# Side-chain swaps in a minibinder against ribosomal protein bL21

The target is large ribosomal subunit protein bL21 from an unclassified Spirochaetota: MMYSIVEINNKQYMAEIGKPIRVDHLNAEPNTEILIDRVLLYRTDNEIKIGTPYIEGLKLKGKVLGVEKGKKIRVFKYKRRKDYRKTIGSRPLYSVIQIEPLQGGK

The starting binder, 90 residues long: DEEEEEEKIKQQLRQTIRRLFQFFKQKKKEADDEESKKFYEIVIEILAKIAKKLKKGGSVKEVNKLLDNFIALVFDGNEEELIKLYLKLQ

In silico complex, binder last:
């Protein structure tokens, strides 16, 4: 199992390497790459790297696949029924990224 | 030699588990609905049982395989299989 824990914009995500994850919206165009330089854990079949709190000198490539709209935000969840309908135009946006493995060279 | 290498791997496994605890506890704190909170509660409890097996001298190889299986279930969001794993680790 290949996975990583990364921090993007002060939020942590656990990502399976090579599979898409949703993160809070980024100002990055689809089909571009971003660099993720705050990596807390990087685990592959052959190695494990553990940050204190971040792994020094390690940067992961994230391919930006696109943008998705999330579920509508319900203030105080279902307890605030009169806010239920007003969130249609304010659905949160997410960027979909795919974290690539470190290049085969070590 | 072999004993030193095994202890190094065991320490890395402990550190991995600690990092995973920190992550899951933070995700539980961030969760704003009861279903998500319950999910992370189960996940944290399973991770605690895995850590206990390692602390009680469980095989590093077996604990590492158990951890990989557990993480796969977390990625799938498979609460039913996570509950089965929880009960099995009693």

The site lies mostly on the target's strands. Binder helix 1 runs across target I50, L41 and L40, then I5 and Q12 to M14. Helix 3 meets target M1, Y3, M14 to E16, and R43. All structures and outcomes here are computed; no affinity is measured.

Each design is compared with the reference, the best binder so far, initially the starting sequence. Residues belong to the binder unless marked as the target's.

## 1. F23E, E30K, I71Y

Variant F23E/E30K/I71Y is predicted to be a severely compromised binder. In the reference, F23 lies against target I5, Q12, Y13 and M14, I71 meets target Y3, and E30 grazes target K11. The variant cannot be placed reliably. Putting a charge on a largely nonpolar patch is a plausible cause.

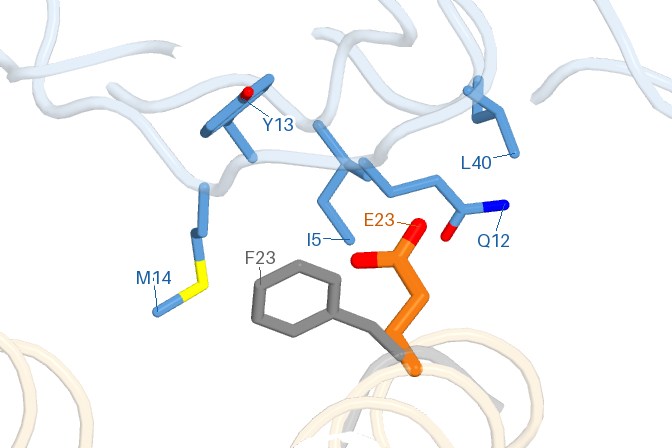
F23E overlaid on the reference pose by target I5, Y13 and M14, with the old side chain gray, the new one orange and target residues blue. Only one of the repeated predictions is pictured each time, with dashes for its possible hydrogen bonds; the discussion ignores those that don't recur across predictions.

## 2. F23N, K27N, D68K

In this model, F23N, K27N and D68K leave the binder far worse at binding. N23 only brushes the phenylalanine's patch, N27 loses the hydrogen bond to the target Q12 backbone, and K68 puts a like charge against target R43, formerly a salt-bridge partner. A new bridge from E30 to target K11 does not compensate.

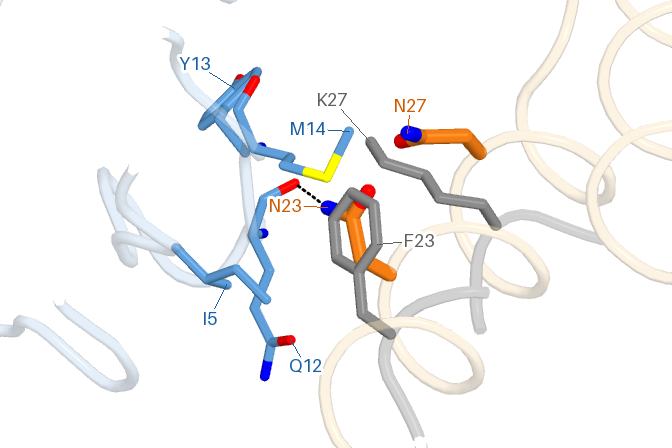
F23N and K27N beside target I5, Q12, Y13 and M14.

## 3. Q12E, L20Y, F24Y, I71L

For Q12E, L20Y, F24Y and I71L, the predicted call is far worse. Originally, F24 rests on target M14, and L20 lightly touches target Y3, I5, M14 and L41. Tyrosines may be too bulky or polar there, but no dependable pose exists to check that.

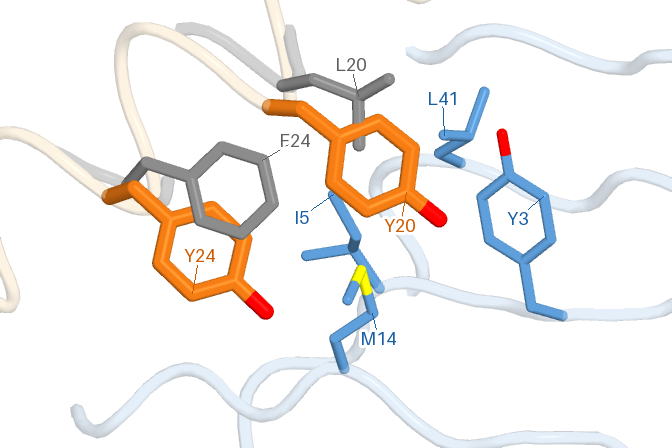
L20Y and F24Y overlaid on the reference pose, with target Y3, I5, M14 and L41.

## 4. L13D, R19W, L20W

The L13D/R19W/L20W variant is modelled to engage the target much less strongly than the reference. Both tryptophans find hydrophobic partners, and D13 pairs with target R43. However, R19's hydrogen bond to the target G51 backbone disappears, the binder shifts, and Q15 and T16 lose their packing. The large rings probably disturb how helix 1 sits.

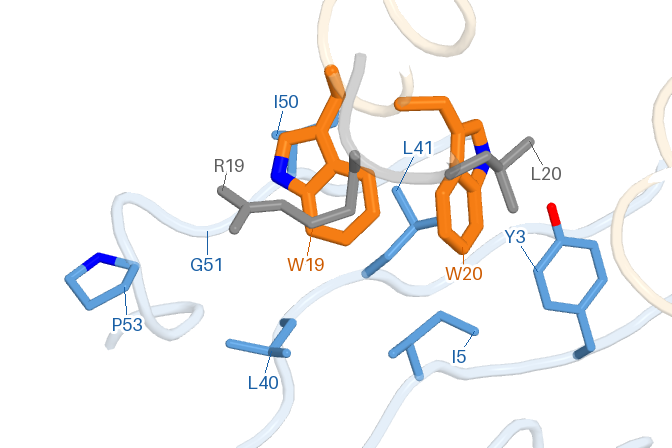
R19W and L20W among target I5, L40, L41, I50 and G51.

## 5. L20G, E30Y, N64Q

The model suggests that L20G, E30Y and N64Q greatly hinder recognition. G20 gives up leucine's light contacts, Y30 finds no lasting partner, and Q64 loses asparagine's hydrogen bond to target R43. Glycine may also leave a cavity and loosen the helix.

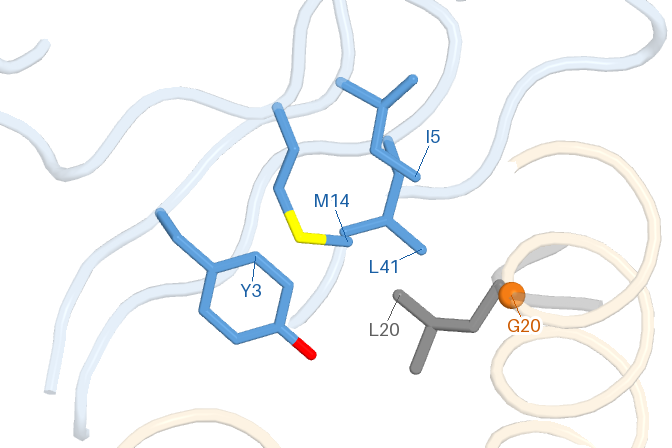
L20G facing target Y3, I5, M14 and L41.

## 6. Q15E, R19Y, D32I

Following Q15E, R19Y and D32I, binding is expected to be far worse. E15 still meets target I50, Y19 keeps the contact with target L40 and the bond to the target G51 backbone, and position 32 stays off the interface. The contacts don't explain the drop.

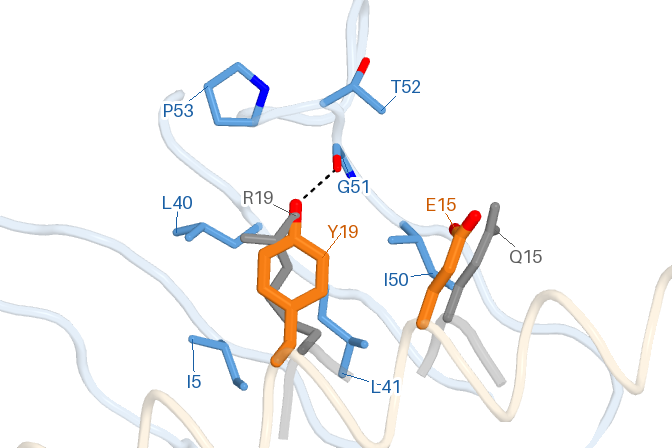
R19Y and Q15E near target L40, I50 and G51.

## 7. L20P, F23P, F75Y

Variant L20P/F23P/F75Y behaves as a much poorer binder in the prediction. It docks differently: the prolines land by target I50, and position 75 leaves its broad patch around target M14 for target I5 and L41. Proline lacks the backbone NH a helix needs, so helix 1 is plausibly distorted.

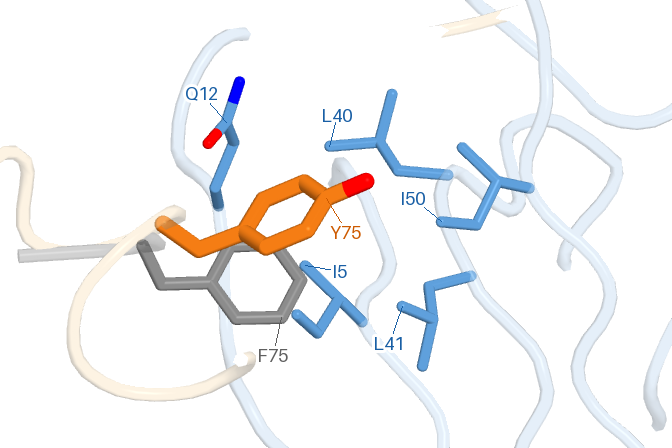
F75Y with the old binder overlaid on the new pose, near target I5 and L41.

## 8. F23S, D68K, V74E

F23S, D68K and V74E appear to make modelled binding far worse, and no trustworthy pose emerges. Serine is probably too small to cover F23's patch, K68 reverses the charge that pairs with target R43, and E74 puts an acid where valine skims target M14.

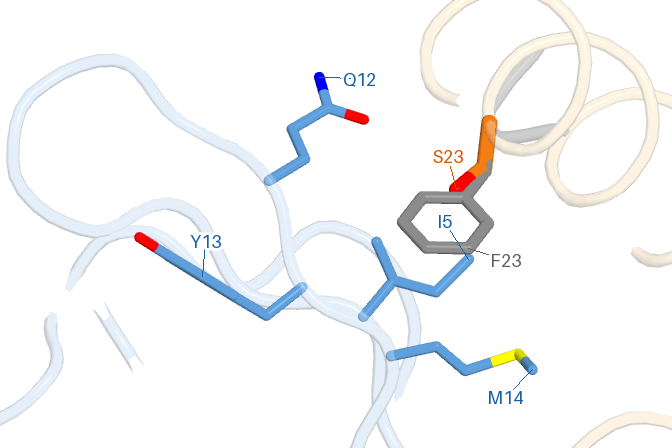
F23S overlaid on the reference pose, with target I5, Q12, Y13 and M14.

## 9. Q12K, D32Q, I71Y

The computed verdict on Q12K, D32Q and I71Y is far worse. Y71 adds a hydrogen bond to isoleucine's partner, target Y3, and reaches target M1, M14 and R43. Meanwhile, N64 loses its bond to that arginine. Tyrosine may crowd this corner, though the other swaps, whose contacts are unchanged, could contribute.

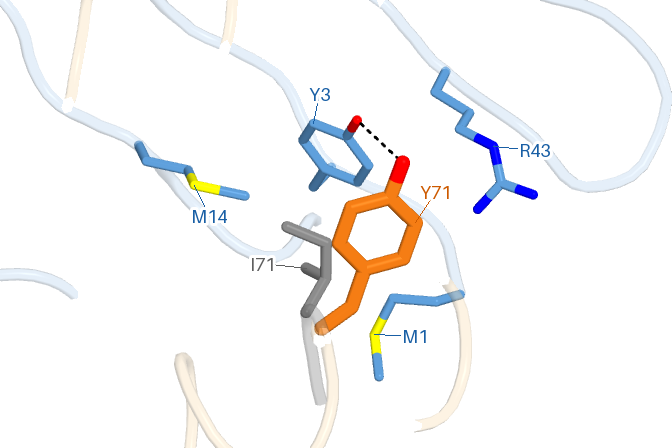
I71Y beside target M1, Y3, M14 and R43.

## 10. T16V, D32E, K37R

The T16V/D32E/K37R variant is predicted to engage the target more strongly than the reference. T16 sits against target L41, while V16 also reaches target I48 and I50. Trading a hydroxyl for a methyl suits this greasy patch and likely explains the gain, since E32 and R37 make no stable target contact, but the swap is not tested alone. D68 loses its salt bridge to target R43. All three swaps carry forward into the new reference.

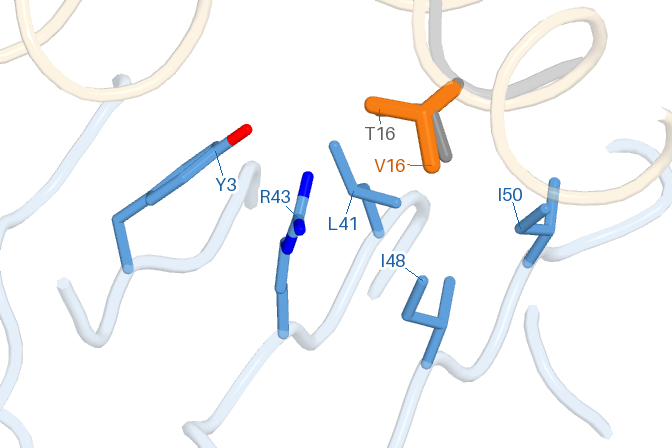
T16V among target L41, I48 and I50.

## 11. L13E, F23M, D68E, I71S

The model suggests that L13E, F23M, D68E and I71S sharply impair recognition. M23 keeps phenylalanine's partners, and E13 gains a salt bridge to target R43. But S71 only skims target M1 and Y3, where isoleucine packs, and A72 comes away from target M1. Thinner helix 3 packing and the missing ring may both matter.

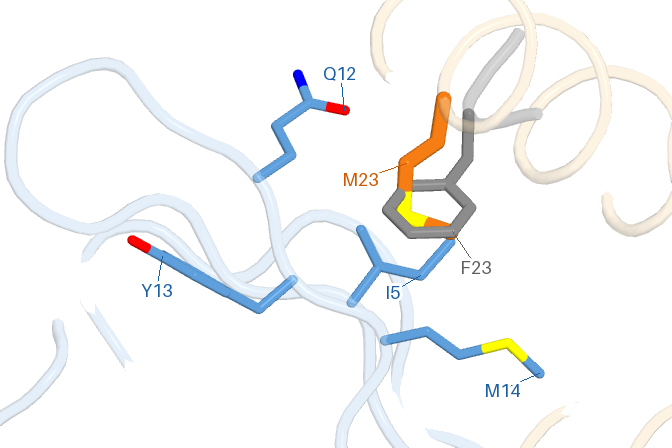
F23M against target I5, Q12, Y13 and M14.

## 12. Q12W, L20I, F23Q

After Q12W, L20I and F23Q, the target is expected to be bound far less well. Q12 and L20 make only glancing contacts in the reference, so replacing the well-packed F23 with a polar amide is the main suspect. The variant's placement is too uncertain to confirm this.

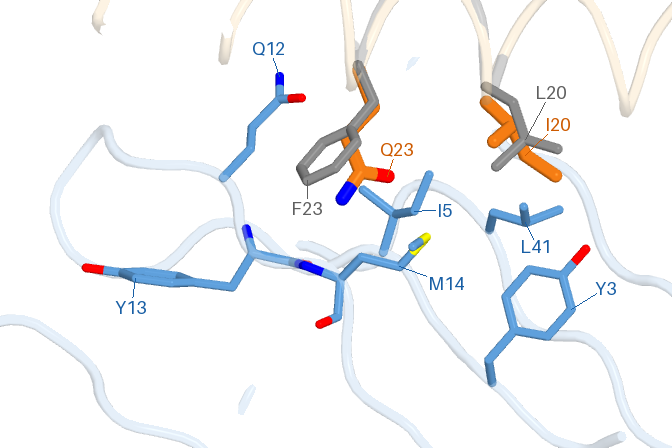
F23Q and L20I overlaid on the reference pose, near target I5, Y13, M14 and L41.

## 13. Q12M, N64Q, V74M

Variant Q12M/N64Q/V74M comes out as a much weaker predicted binder. M12 settles onto target I48 and D68 regains its salt bridge. Against that, Q64 drops the hydrogen bond to target R43, M74 loses valine's contact with target M14, and A72 leaves target M1. These helix 3 losses seem to outweigh the gains.

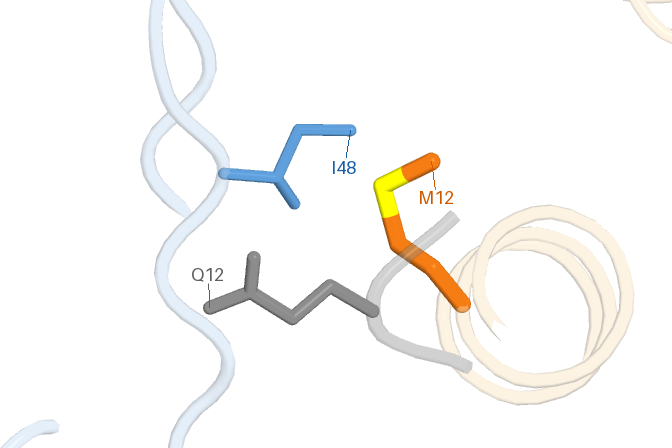
Q12M next to target I48.

## 14. R19I, F23R, F24M, F75Y

In this model, R19I, F23R, F24M and F75Y leave binding far worse, with no reliable pose. The swaps replace the phenylalanines around target M14 along with the arginine bonded to target G51. Disruption of that aromatic cluster is a reasonable guess, but blame cannot be divided.

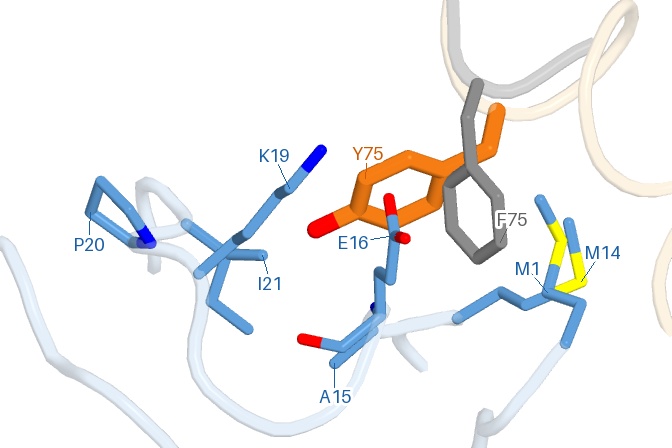
F75Y overlaid on the reference pose, near target M1, M14, A15 and E16.

## 15. F23V, D68N, I71E, F75H

For F23V, D68N, I71E and F75H, the predicted call is much worse. V23 retains only target I5, and H75 trades phenylalanine's broad patch for target E16 and K19. N68, E71 and H75 all gain polar bonds, while K27 loses one. The new bonds apparently cannot replace the lost nonpolar packing.

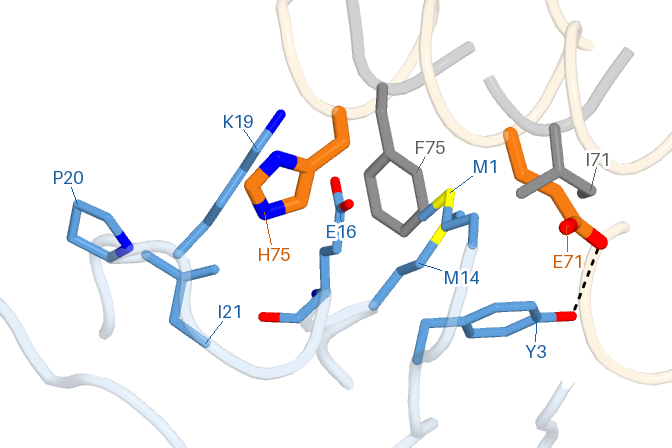
F75H and I71E with target M1, Y3, M14, E16 and K19.

## 16. Q26R, K27Q, I71V, Y86R

The Q26R/K27Q/I71V/Y86R variant is computed to engage the target more strongly than the reference. Where Q26 has no lasting contact, R26 bonds to the target N10 backbone and lies against target Q12, perhaps offsetting the backbone bond lost with K27. V71 keeps target M1 and Y3, and both it and L20 now rest on target M14. R86 stays off the interface. No swap is isolated, and all four carry forward.

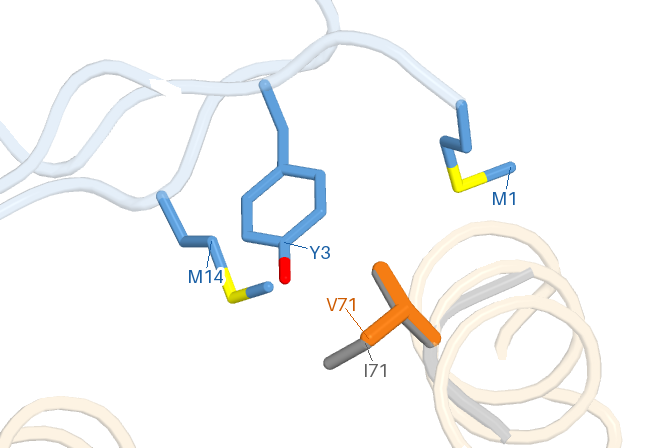
I71V beside target M1, Y3 and M14.

## 17. Q12V, Q15E, F24L, L67A

The model suggests that Q12V, Q15E, F24L and L67A hinder recognition. V12 and E15 keep their partners, and A67 loses a faint touch on target R43. L24 no longer reaches target M14, and L20 and V71 stop packing there too. That loosening may explain the decline, although V74 gains that contact and Q27 bonds to the target Q12 backbone.

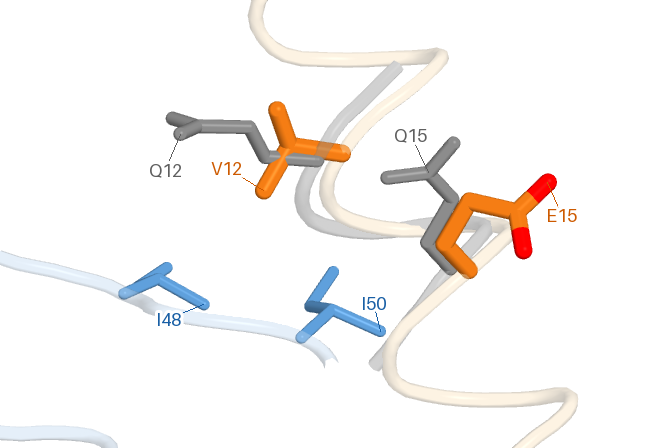
Q12V and Q15E facing target I48 and I50.

## What this target wants from a binder

The best overall is design 16, which carries T16V, Q26R, K27Q, D32E, K37R, I71V and Y86R. It is predicted to bind better than the start, with a confidently modelled interface.

Its sequence: DEEEEEEKIKQQLRQVIRRLFQFFKRQKKEAEDEESRKFYEIVIEILAKIAKKLKKGGSVKEVNKLLDNFVALVFDGNEEELIKLRLKLQ

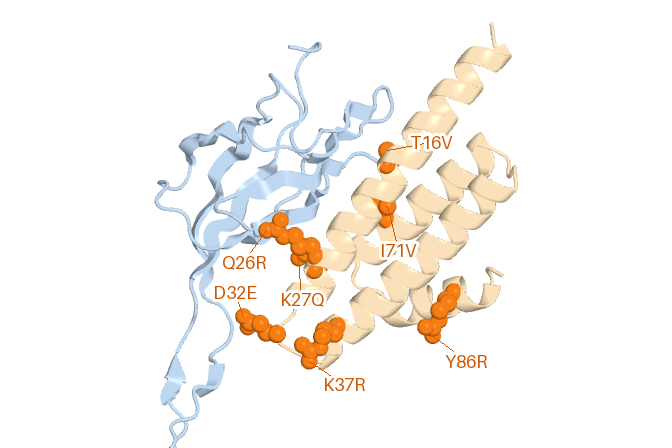
The final complex, with the target pale blue, the binder pale orange and side chains changed from the start as orange spheres.

Because swaps always come in groups, preferences at single positions are inferences. The predictions favor a nonpolar cluster around target M14, built from phenylalanines at 23, 24 and 75 and leucine at 20. Every design replacing one of these fares worse. They also favor compact hydrophobic side chains nearby: valine at 16 against target L41 and I48, and valine at 71 against target M1, Y3 and M14.

At the edges, the favored design uses arginines at 19 and 26 to reach the target backbone, Q15 against target I50, and N64 to bond with target R43. The D68 salt bridge appears dispensable.

The predictions argue against polar, charged or small residues at 23, against large rings, glycine or proline at 20, and against tyrosine or other polar groups at 71. Extra salt bridges to target R43 do not rescue designs that give up packing elsewhere, so preserve the hydrophobic fit first and add polar bonds around it.